# Reading a nanobody interface, one substitution at a time

The target is an anti-sigma factor antagonist from Clostridia; the sequence shown may be one domain of it. Proteins of this family typically bind an anti-sigma factor and so help free its sigma factor.

Target sequence: MPVTIETNGSTMTARLSGELDHHHTQKLREEIDRSVQKERPARLALDFSGVEFMDSSGIGLVLGRYRMMQELNGKLVLRAMPPHIRRVMRVAGIGSLEIEEESCV

The binder is a nanobody of 118 residues, numbered sequentially along the chain.

Starting design: QVQLVESGGGLVQAGGSLRLSCAASGSISIIYLYGWYRQAPGKQRDFLAVIFRDGGTDYADSVKGRFTISRDNAKNTAYLQMNSLKVEDTAVYYCAALALASLSTIYWGQGTQVTVSS

This is the structural model for those sequences.
């Protein structure tokens, strides 16, 4: 699945879709990381509005981007999580990290 | 509809080991993931580890390398192997689960006490 990446001011948004599993996340990680290294945004937003499922690879994608943004003194934002994705994140411990959450209006 | 019962807690000396179990029962659907948490007196409930149905795991940095989560799907049971225990590990340990058929509810166990003496 291709990721759509756009930048507005100092915020880069990566729009994720479909299934975040072992088959799909490697290229997503590489594409996001390449864009962040090039643009060095103050905020990276991961948009989950199109995500239907995620397994442990999806959690790894979030955690890796969290650590990357900390190294850049930036912020990771989790945007527009469907309720079932939010519950997976909560049980997987994402809520214990200093990560901003934004809902879809 | 799903009940989680933790066991295996107790008193142990620093440097020791304990293995916790979390048995799921009731109207069992496939358990999508299990999590382990702990809460020390006066503190927030802290994440420790998660294991997904596919066997993927992740750990809090504070326990990585010392704790190992595992699961036995035939027994509907998750485990937390805790090695090199420290006094700071003293807490009530909780199991959580999210069932595949009902992703709308997080199930929690009632907790098991772990006390590490110096």
């Amino acid at each position: 699945m291709p990721v759509t990446i756009e930048t507005n001011g100092s915020t880069m948004t990566a729009r994720l879709s479909g299934e975040l599993d072992h088959h799909h996340t490697q290229k997503l990680r590489e594409e996001i990381d390449r864009s962040v290294q090039k643009e060095r945004p103050a905020r990276l937003a991961l948009d989950f509005s199109g995500v239907e499922f995620m397994d442990s690879s999806g959690i790894g994608l979030v955690l890796g981007r969290y650590r990357m943004m900390q190294e850049l003194n930036g912020k990771l934002v989790l945007r527009a999580m469907p309720p079932h994705i939010r519950r997976v994140m909560r049980v997987a411990g994402i809520g214990s990290l200093e990560i901003e959450e934004e809902s879809c209006v | 509809q799903v009940q989680l019962v933790e066991s295996g807690g107790g008193l142990v000396q620093a440097g020791g080991s304990l293995r916790l179990s979390c048995a799921a029962s009731g109207s069992i659907s496939i358990i999508y993931l299990y999590g382990w948490y702990r809460q020390a007196p006066g503190k927030q409930r802290d994440f420790l580890a998660v294991i997904f149905r596919d066997g993927g795991t992740d750990y809090a940095d504070s326990v990585k390398g010392r704790f190992t989560i595992s699961r036995d799907n035939a027994k509907n049971t998750a485990y937390l192997q805790m090695n090199s225990l420290k006094v700071e590990d003293t807490a009530v340990y909780y199991c959580a689960a999210l069932a595949l058929a009902s992703l709308s509810t997080i199930y929690w166990g009632q907790g098991t006490q772990v006390t590490v003496s110096s």

How does the starting design sit? In the model, its three CDR loops cover the target's Phe53–Ile59 stretch and the helix carrying Arg87, Val88 and Val91. From CDR1, Tyr32 packs against Phe53 and Val88, and Leu33 against Val88 and Val91. From CDR2, Phe52 reaches Asp55, Ser56, Ile59 and Val88. From CDR3, Leu98, Leu103 and Ile106 line the helix, while the framework residue Phe47 covers Ala92 and Gly93. Two pairs look awkward: the binder's Asp54 lies near the target's Asp55, and its Lys64 near the target's Arg67.

Structures and outcomes alike are computed by a prediction model, and no experiment has confirmed any of them.

## 1. S104Q

Ser104, in CDR3, makes only marginal contact with the target's Arg87. The substitution S104Q puts a longer polar side chain there. Does S104Q leave binding unchanged?

Result: Yes, predicted binding is about the same, and the starting design remains the best design so far. Gln104 now forms a hydrogen bond to Arg87 through its own backbone. That bond does not depend on the new side chain's chemistry, which may be why little changes.

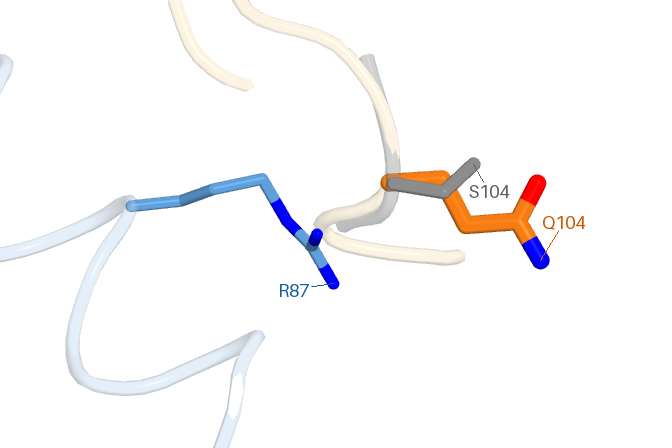
Close-up of S104Q with the target's Arg87; the old side chain is gray, the new one orange and the target's residue blue. The close-ups each come from a single predicted structure, whose polar contacts are dashed; the description keeps to bonds found in a majority of the models.

## 2. Y32L

Tyr32, in CDR1, packs on the target's Phe53 and Val88, and its side chain hydrogen-bonds to the backbone of Met54. Y32L removes both the ring and the hydroxyl. Characterise the effect of Y32L on binding to the target.

Result: Favourable: binding is predicted to improve, and Y32L is carried forward in the best design so far. Leu32 keeps only the packing on Phe53. The contacts therefore do not explain the gain, though an apolar side chain does suit an apolar neighbour.

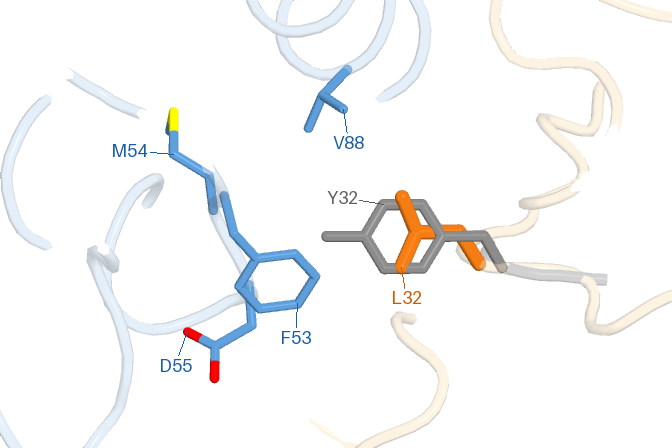
Close-up of Y32L with the target's Phe53, Met54, Asp55 and Val88.

## 3. L33P

Beside it in CDR1, Leu33 now packs on the target's Val91. L33P swaps a flexible side chain for a rigid ring. Does L33P undermine what the best design so far already does well against the target?

Result: Yes, the prediction is that it undermines it badly, and the substitution is dropped. The model finds no dependable placement for this variant, so its contacts cannot be read. Proline restricts the backbone, which may disturb the loop.

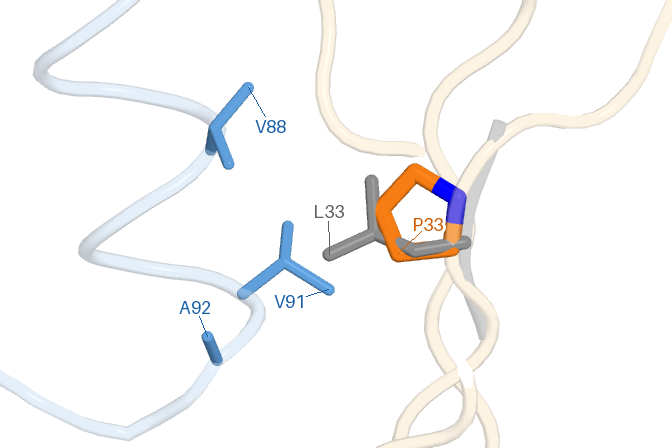
Close-up of L33P, laid onto the earlier design's pose, with the target's Val88, Val91 and Ala92.

## 4. D54H and I106M

This round changes two loops. Asp54, in CDR2, hydrogen-bonds to the target's His22 and Ser56 but sits near the like-charged Asp55. Ile106, in CDR3, packs on Arg87, Arg90 and Val91. Does the pair D54H and I106M leave binding unchanged?

Result: No, predicted binding goes down by a large margin, and the best design so far stands. The variant has no reliable modelled pose. D54H removes a negative charge near Asp55, yet that brings no visible benefit here; the round cannot say which substitution does the harm.

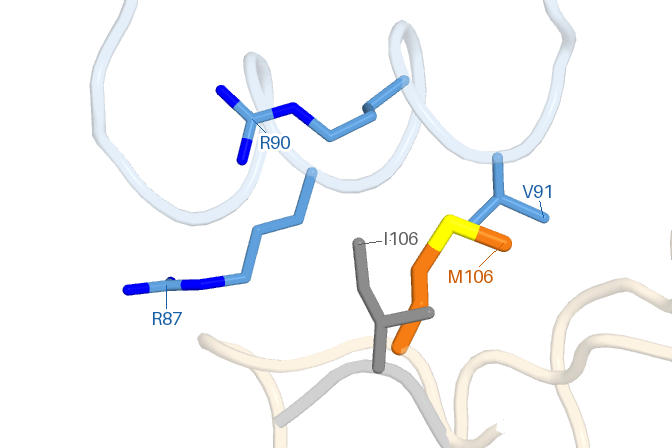
Close-up of I106M, laid onto the earlier design's pose, with the target's Arg87, Arg90 and Val91.

## 5. R53L

Arg53, in CDR2, has no lasting contact with the target. R53L replaces its positive charge with an apolar side chain. Characterise the effect of R53L on binding to the target.

Result: Unfavourable: binding is predicted to suffer greatly, and Arg53 is kept. The model cannot place the variant with confidence. Since Arg53 touches nothing steadily, the contacts leave this large loss unexplained.

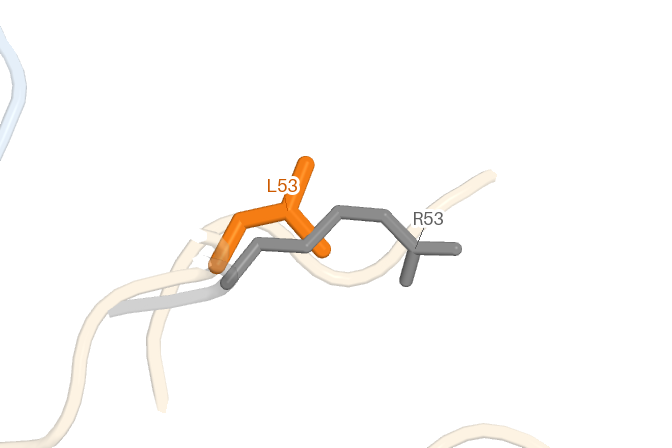
Close-up of R53L, laid onto the earlier design's pose, with no target residue near enough to be drawn.

## 6. F52Y and I106D

Phe52, in CDR2, packs on the target's Asp55, Ser56, Ile59 and Val88; F52Y adds a hydroxyl to its ring. I106D puts a negative charge where Ile106 packs on Arg87, Arg90 and Val91. Do F52Y and I106D undermine what the best design so far already does well against the target?

Result: Yes, they are predicted to undermine it severely, and neither is kept. No trustworthy pose emerges. Asp106 could in principle attract the arginines, but it gives up apolar packing on Val91, a plausible cost. The two effects remain unseparated.

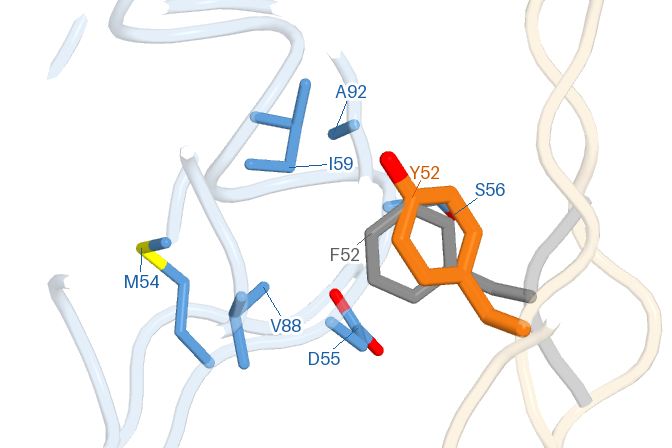
Close-up of F52Y with the target's Met54, Asp55, Ser56, Ile59, Val88 and Ala92.

## 7. G35D and F52P

Gly35, in CDR1, just grazes the target's Val91, and G35D gives it a charged side chain. F52P replaces the broad ring that packs on Asp55, Ser56, Ile59 and Val88 with a smaller, rigid one. Does the pair G35D and F52P leave binding unchanged?

Result: No, predicted binding goes down sharply, and the best design so far is unaltered. The modelled pose is again unreliable. A charge facing apolar Val91 and a smaller residue 52 are both plausible causes, but the round does not separate them.

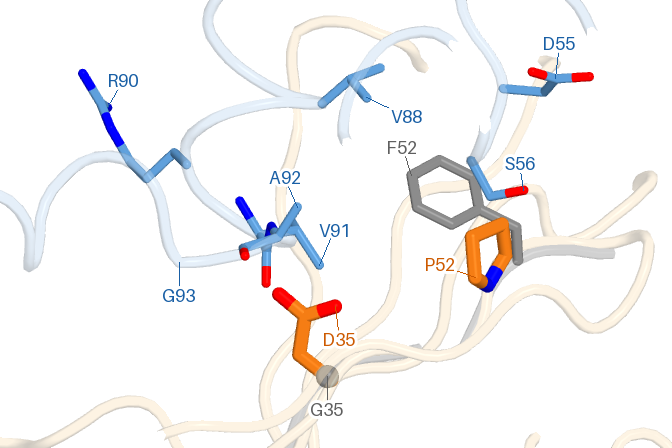
Close-up of F52P and G35D, laid onto the earlier design's pose, with the target's Asp55, Ser56, Val88, Arg90, Val91, Ala92 and Gly93.

## 8. L33P and D58F

L33P returns, now with a partner. Leu33 packs on the target's Val91. Asp58, in CDR2, packs on Leu63, and D58F exchanges its charge for a large aromatic ring. Characterise the effect of L33P and D58F on binding to the target.

Result: Favourable: binding is predicted to improve greatly, and both substitutions enter the best design so far. Phe58 packs on Ser56, Ile59, Gly60 and Leu63, while Pro33 keeps Val91. Val50 also gains Val91, though Leu32 loses Phe53 and Leu103 loses His84. Because L33P alone fares far worse, the gain seems to need D58F, whose apolar ring suits Ile59 and Leu63; D58F alone is untested.

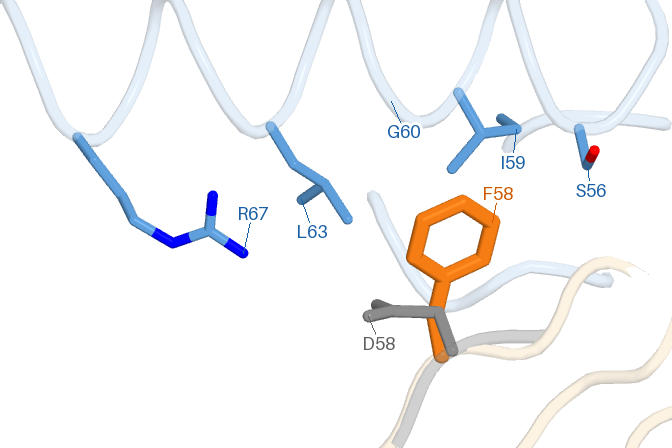
Close-up of D58F with the target's Ser56, Ile59, Gly60, Leu63 and Arg67.

## 9. A101R

Ala101, in CDR3, has no lasting contact with the target. A101R gives it a long, positively charged side chain. Does A101R undermine what the best design so far already does well against the target?

Result: No, it is predicted to keep pace, with no real difference, so the best design so far stays as it is. Arg101 finds no steady contact either, which fits a position that plays little direct part.

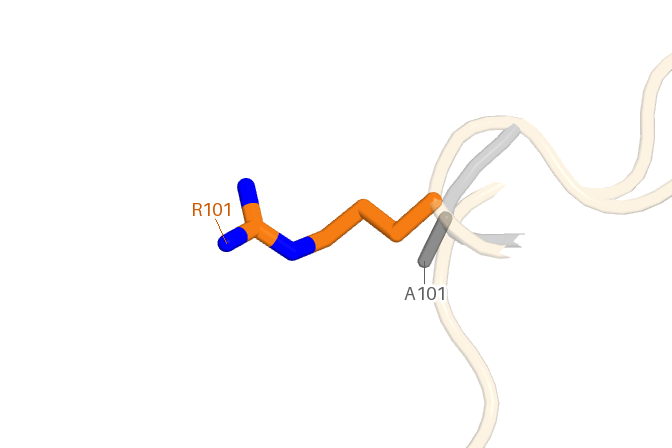
Close-up of A101R, with no target residue near enough to be drawn.

## 10. F52M

Phe52 now packs on the target's Asp55, Ser56, Ile59, Val88 and Ala92. F52M keeps the side chain apolar but removes the ring. Does F52M leave binding unchanged?

Result: Yes, predicted binding is about the same, and Phe52 is retained. Met52 still packs on Asp55, Ser56 and Ile59 but loses Val88 and Ala92. Leu103 regains His84, and Tyr37 hydrogen-bonds to the backbone of Val91; such gains may offset the loss.

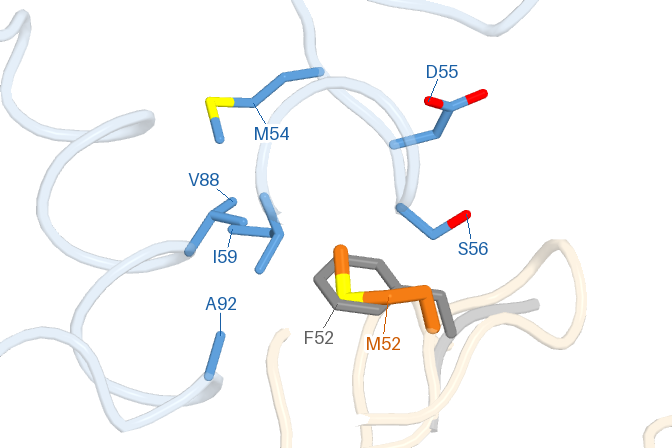
Close-up of F52M with the target's Met54, Asp55, Ser56, Ile59, Val88 and Ala92.

## 11. G56S and I106P

The binder's Gly56, in CDR2, lies at the edge of contact with the target's Ser56, and G56S adds a small hydroxyl. I106P alters the CDR3 residue that packs on Arg87, Arg90 and Val91. Characterise the effect of G56S and I106P on binding to the target.

Result: Unfavourable: binding is predicted to suffer heavily, and neither is carried forward. The new Ser56 hydrogen-bonds to the target's Ser56, but Pro106 no longer packs on Arg90, and Asp54 loses its bond to the backbone of the target's Ser56. The added bond evidently does not make up for the rest.

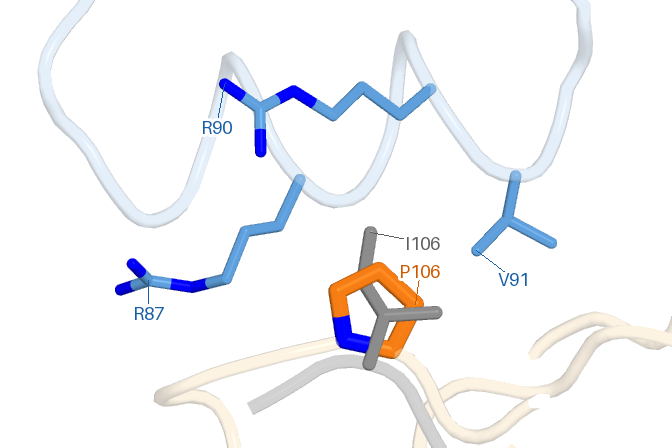
Close-up of I106P with the target's Arg87, Arg90 and Val91.

## 12. A99R and S102D

Ala99 and Ser102, both in CDR3, have no steady contact with the target. A99R adds a positive charge and S102D a negative one. Do A99R and S102D undermine what the best design so far already does well against the target?

Result: No, the prediction is that they build on it, and both join the best design so far. Neither new side chain touches the target steadily. Elsewhere, Leu32 and Leu100 pack on Phe53 and Leu103 on His84, while Asp54 loses its bond to the backbone of Ser56. Any benefit is probably indirect, and it cannot be divided between the two.

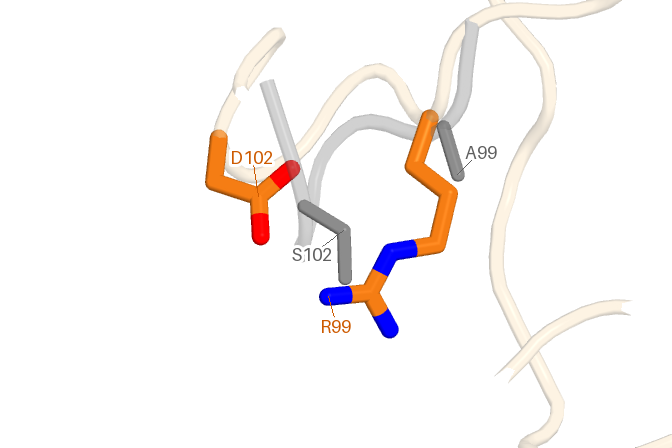
Close-up of A99R and S102D, with no target residue near enough to be drawn.

## 13. A96K and L100F

Ala96, in CDR3, lightly touches the target's Val91, and A96K makes it long and charged. Leu100, also in CDR3, packs on Phe53, and L100F makes it aromatic. Does the pair A96K and L100F leave binding unchanged?

Result: No, predicted binding goes down by a wide margin, and the best design so far holds. Lys96 packs on Val91, but Phe100 has no steady contact, and Leu32 loses Phe53 as well. A larger apolar residue is thus no automatic gain at position 100, although the blame may be shared.

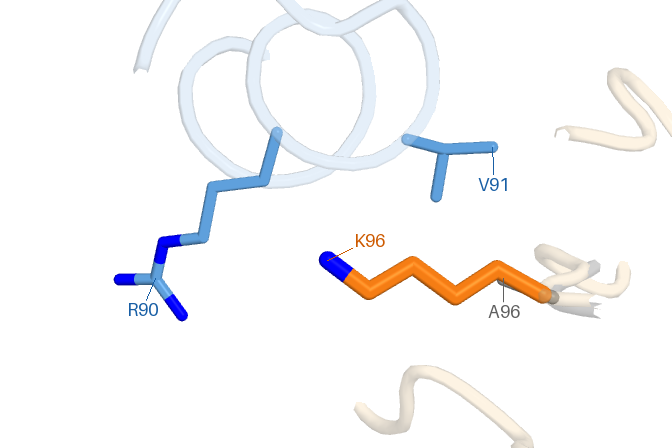
Close-up of A96K with the target's Arg90 and Val91.

## 14. G35L and A96Y

Gly35 and Ala96 both lie lightly against the target's Val91. G35L and A96Y enlarge them together. Characterise the effect of G35L and A96Y on binding to the target.

Result: Unfavourable: binding is predicted to suffer greatly, and both small residues remain. The model offers no secure pose to read. Crowding is a likely reason, since both additions are bulky, but neither is tested alone.

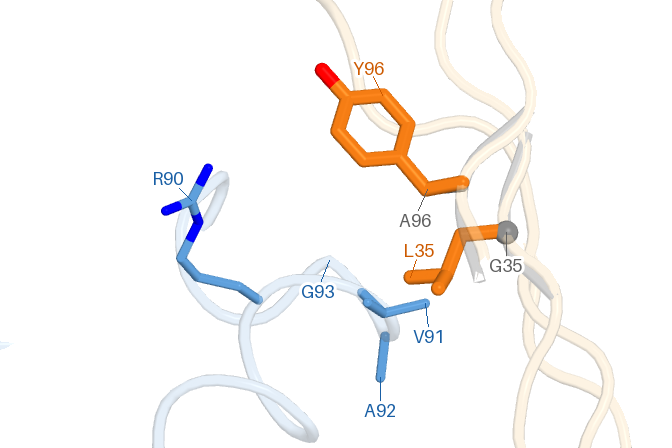
Close-up of G35L and A96Y, laid onto the earlier design's pose, with the target's Arg90, Val91, Ala92 and Gly93.

## 15. L100K and S104E

Leu100 packs on the target's Phe53, and L100K gives it a charge. Ser104 holds Arg87 by a backbone hydrogen bond, and S104E adds a negative side chain. Do L100K and S104E undermine what the best design so far already does well against the target?

Result: Yes, they are predicted to undermine it, plainly though less drastically than the worst rounds, and neither is kept. Glu104 retains the backbone bond, but Lys100 has no steady contact and Leu32 also loses Phe53. Charged lysine is a poor match for apolar Phe53, a likely part of the loss.

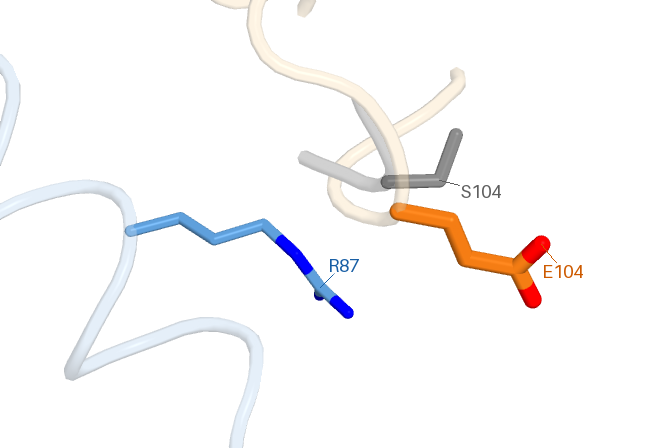
Close-up of S104E with the target's Arg87.

## 16. L32A and F58M

Leu32 packs on the target's Phe53, and L32A cuts it short. Phe58 packs on Ser56, Ile59, Gly60 and Leu63, and F58M replaces its ring with a flexible apolar chain. Does the pair L32A and F58M leave binding unchanged?

Result: No, predicted binding goes down plainly, and the best design so far is unchanged. Ala32 has no steady contact, Met58 keeps only Ile59 and Leu63, and Leu100 loses Phe53. Smaller apolar surface probably contributes, but the two substitutions are not separated.

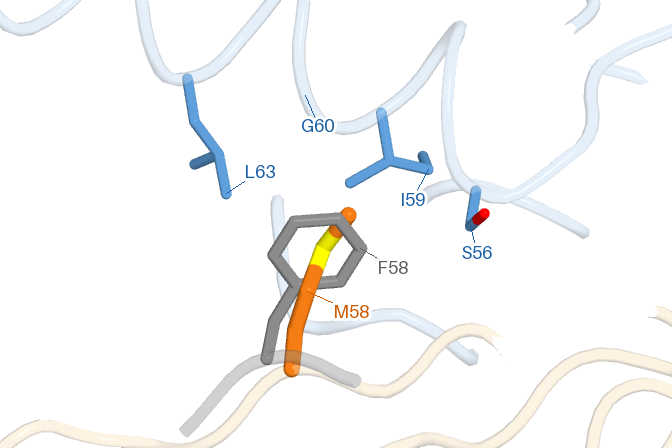
Close-up of F58M with the target's Ser56, Ile59, Gly60 and Leu63.

## The design that emerges

The overall best design carries Y32L, L33P, D58F, A99R and S102D, and is predicted to bind far better than the starting design.

Final design: QVQLVESGGGLVQAGGSLRLSCAASGSISIILPYGWYRQAPGKQRDFLAVIFRDGGTFYADSVKGRFTISRDNAKNTAYLQMNSLKVEDTAVYYCAALRLADLSTIYWGQGTQVTVSS

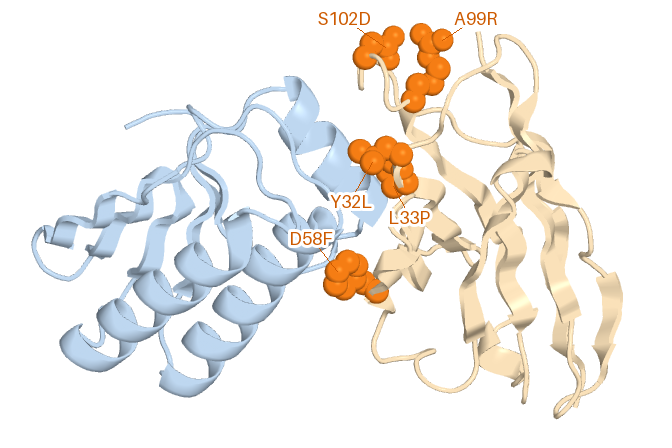
The whole final complex, with the target pale blue, the binder pale orange and the side chains that differ from the start as orange spheres.

## What does this target want from a binder?

The predictions favor apolar side chains over its apolar patches. Leucines at 32 and 100 suit Phe53, and Phe58 covers Ile59 and Leu63. Position 52 wants apolar bulk but not necessarily a ring, since methionine does as well as phenylalanine. Leu98 and Leu103 also line the Arg87–Val91 helix, though neither is varied.

Ile106 is best left alone: methionine, aspartate and proline all appear in failing pairs, though never singly. Gly35 and Ala96 seem to need to stay small, with the same caution. Pro33 is favored only alongside Phe58. At position 104 the backbone bond to Arg87 matters more clearly than the side chain, as glutamine is neutral.

What is best avoided is charge or lost bulk where the binder meets Phe53, and crowding near Val91. Distance from the target is no guarantee of freedom: A101R is harmless, but R53L is predicted to be very costly for reasons the contacts do not show.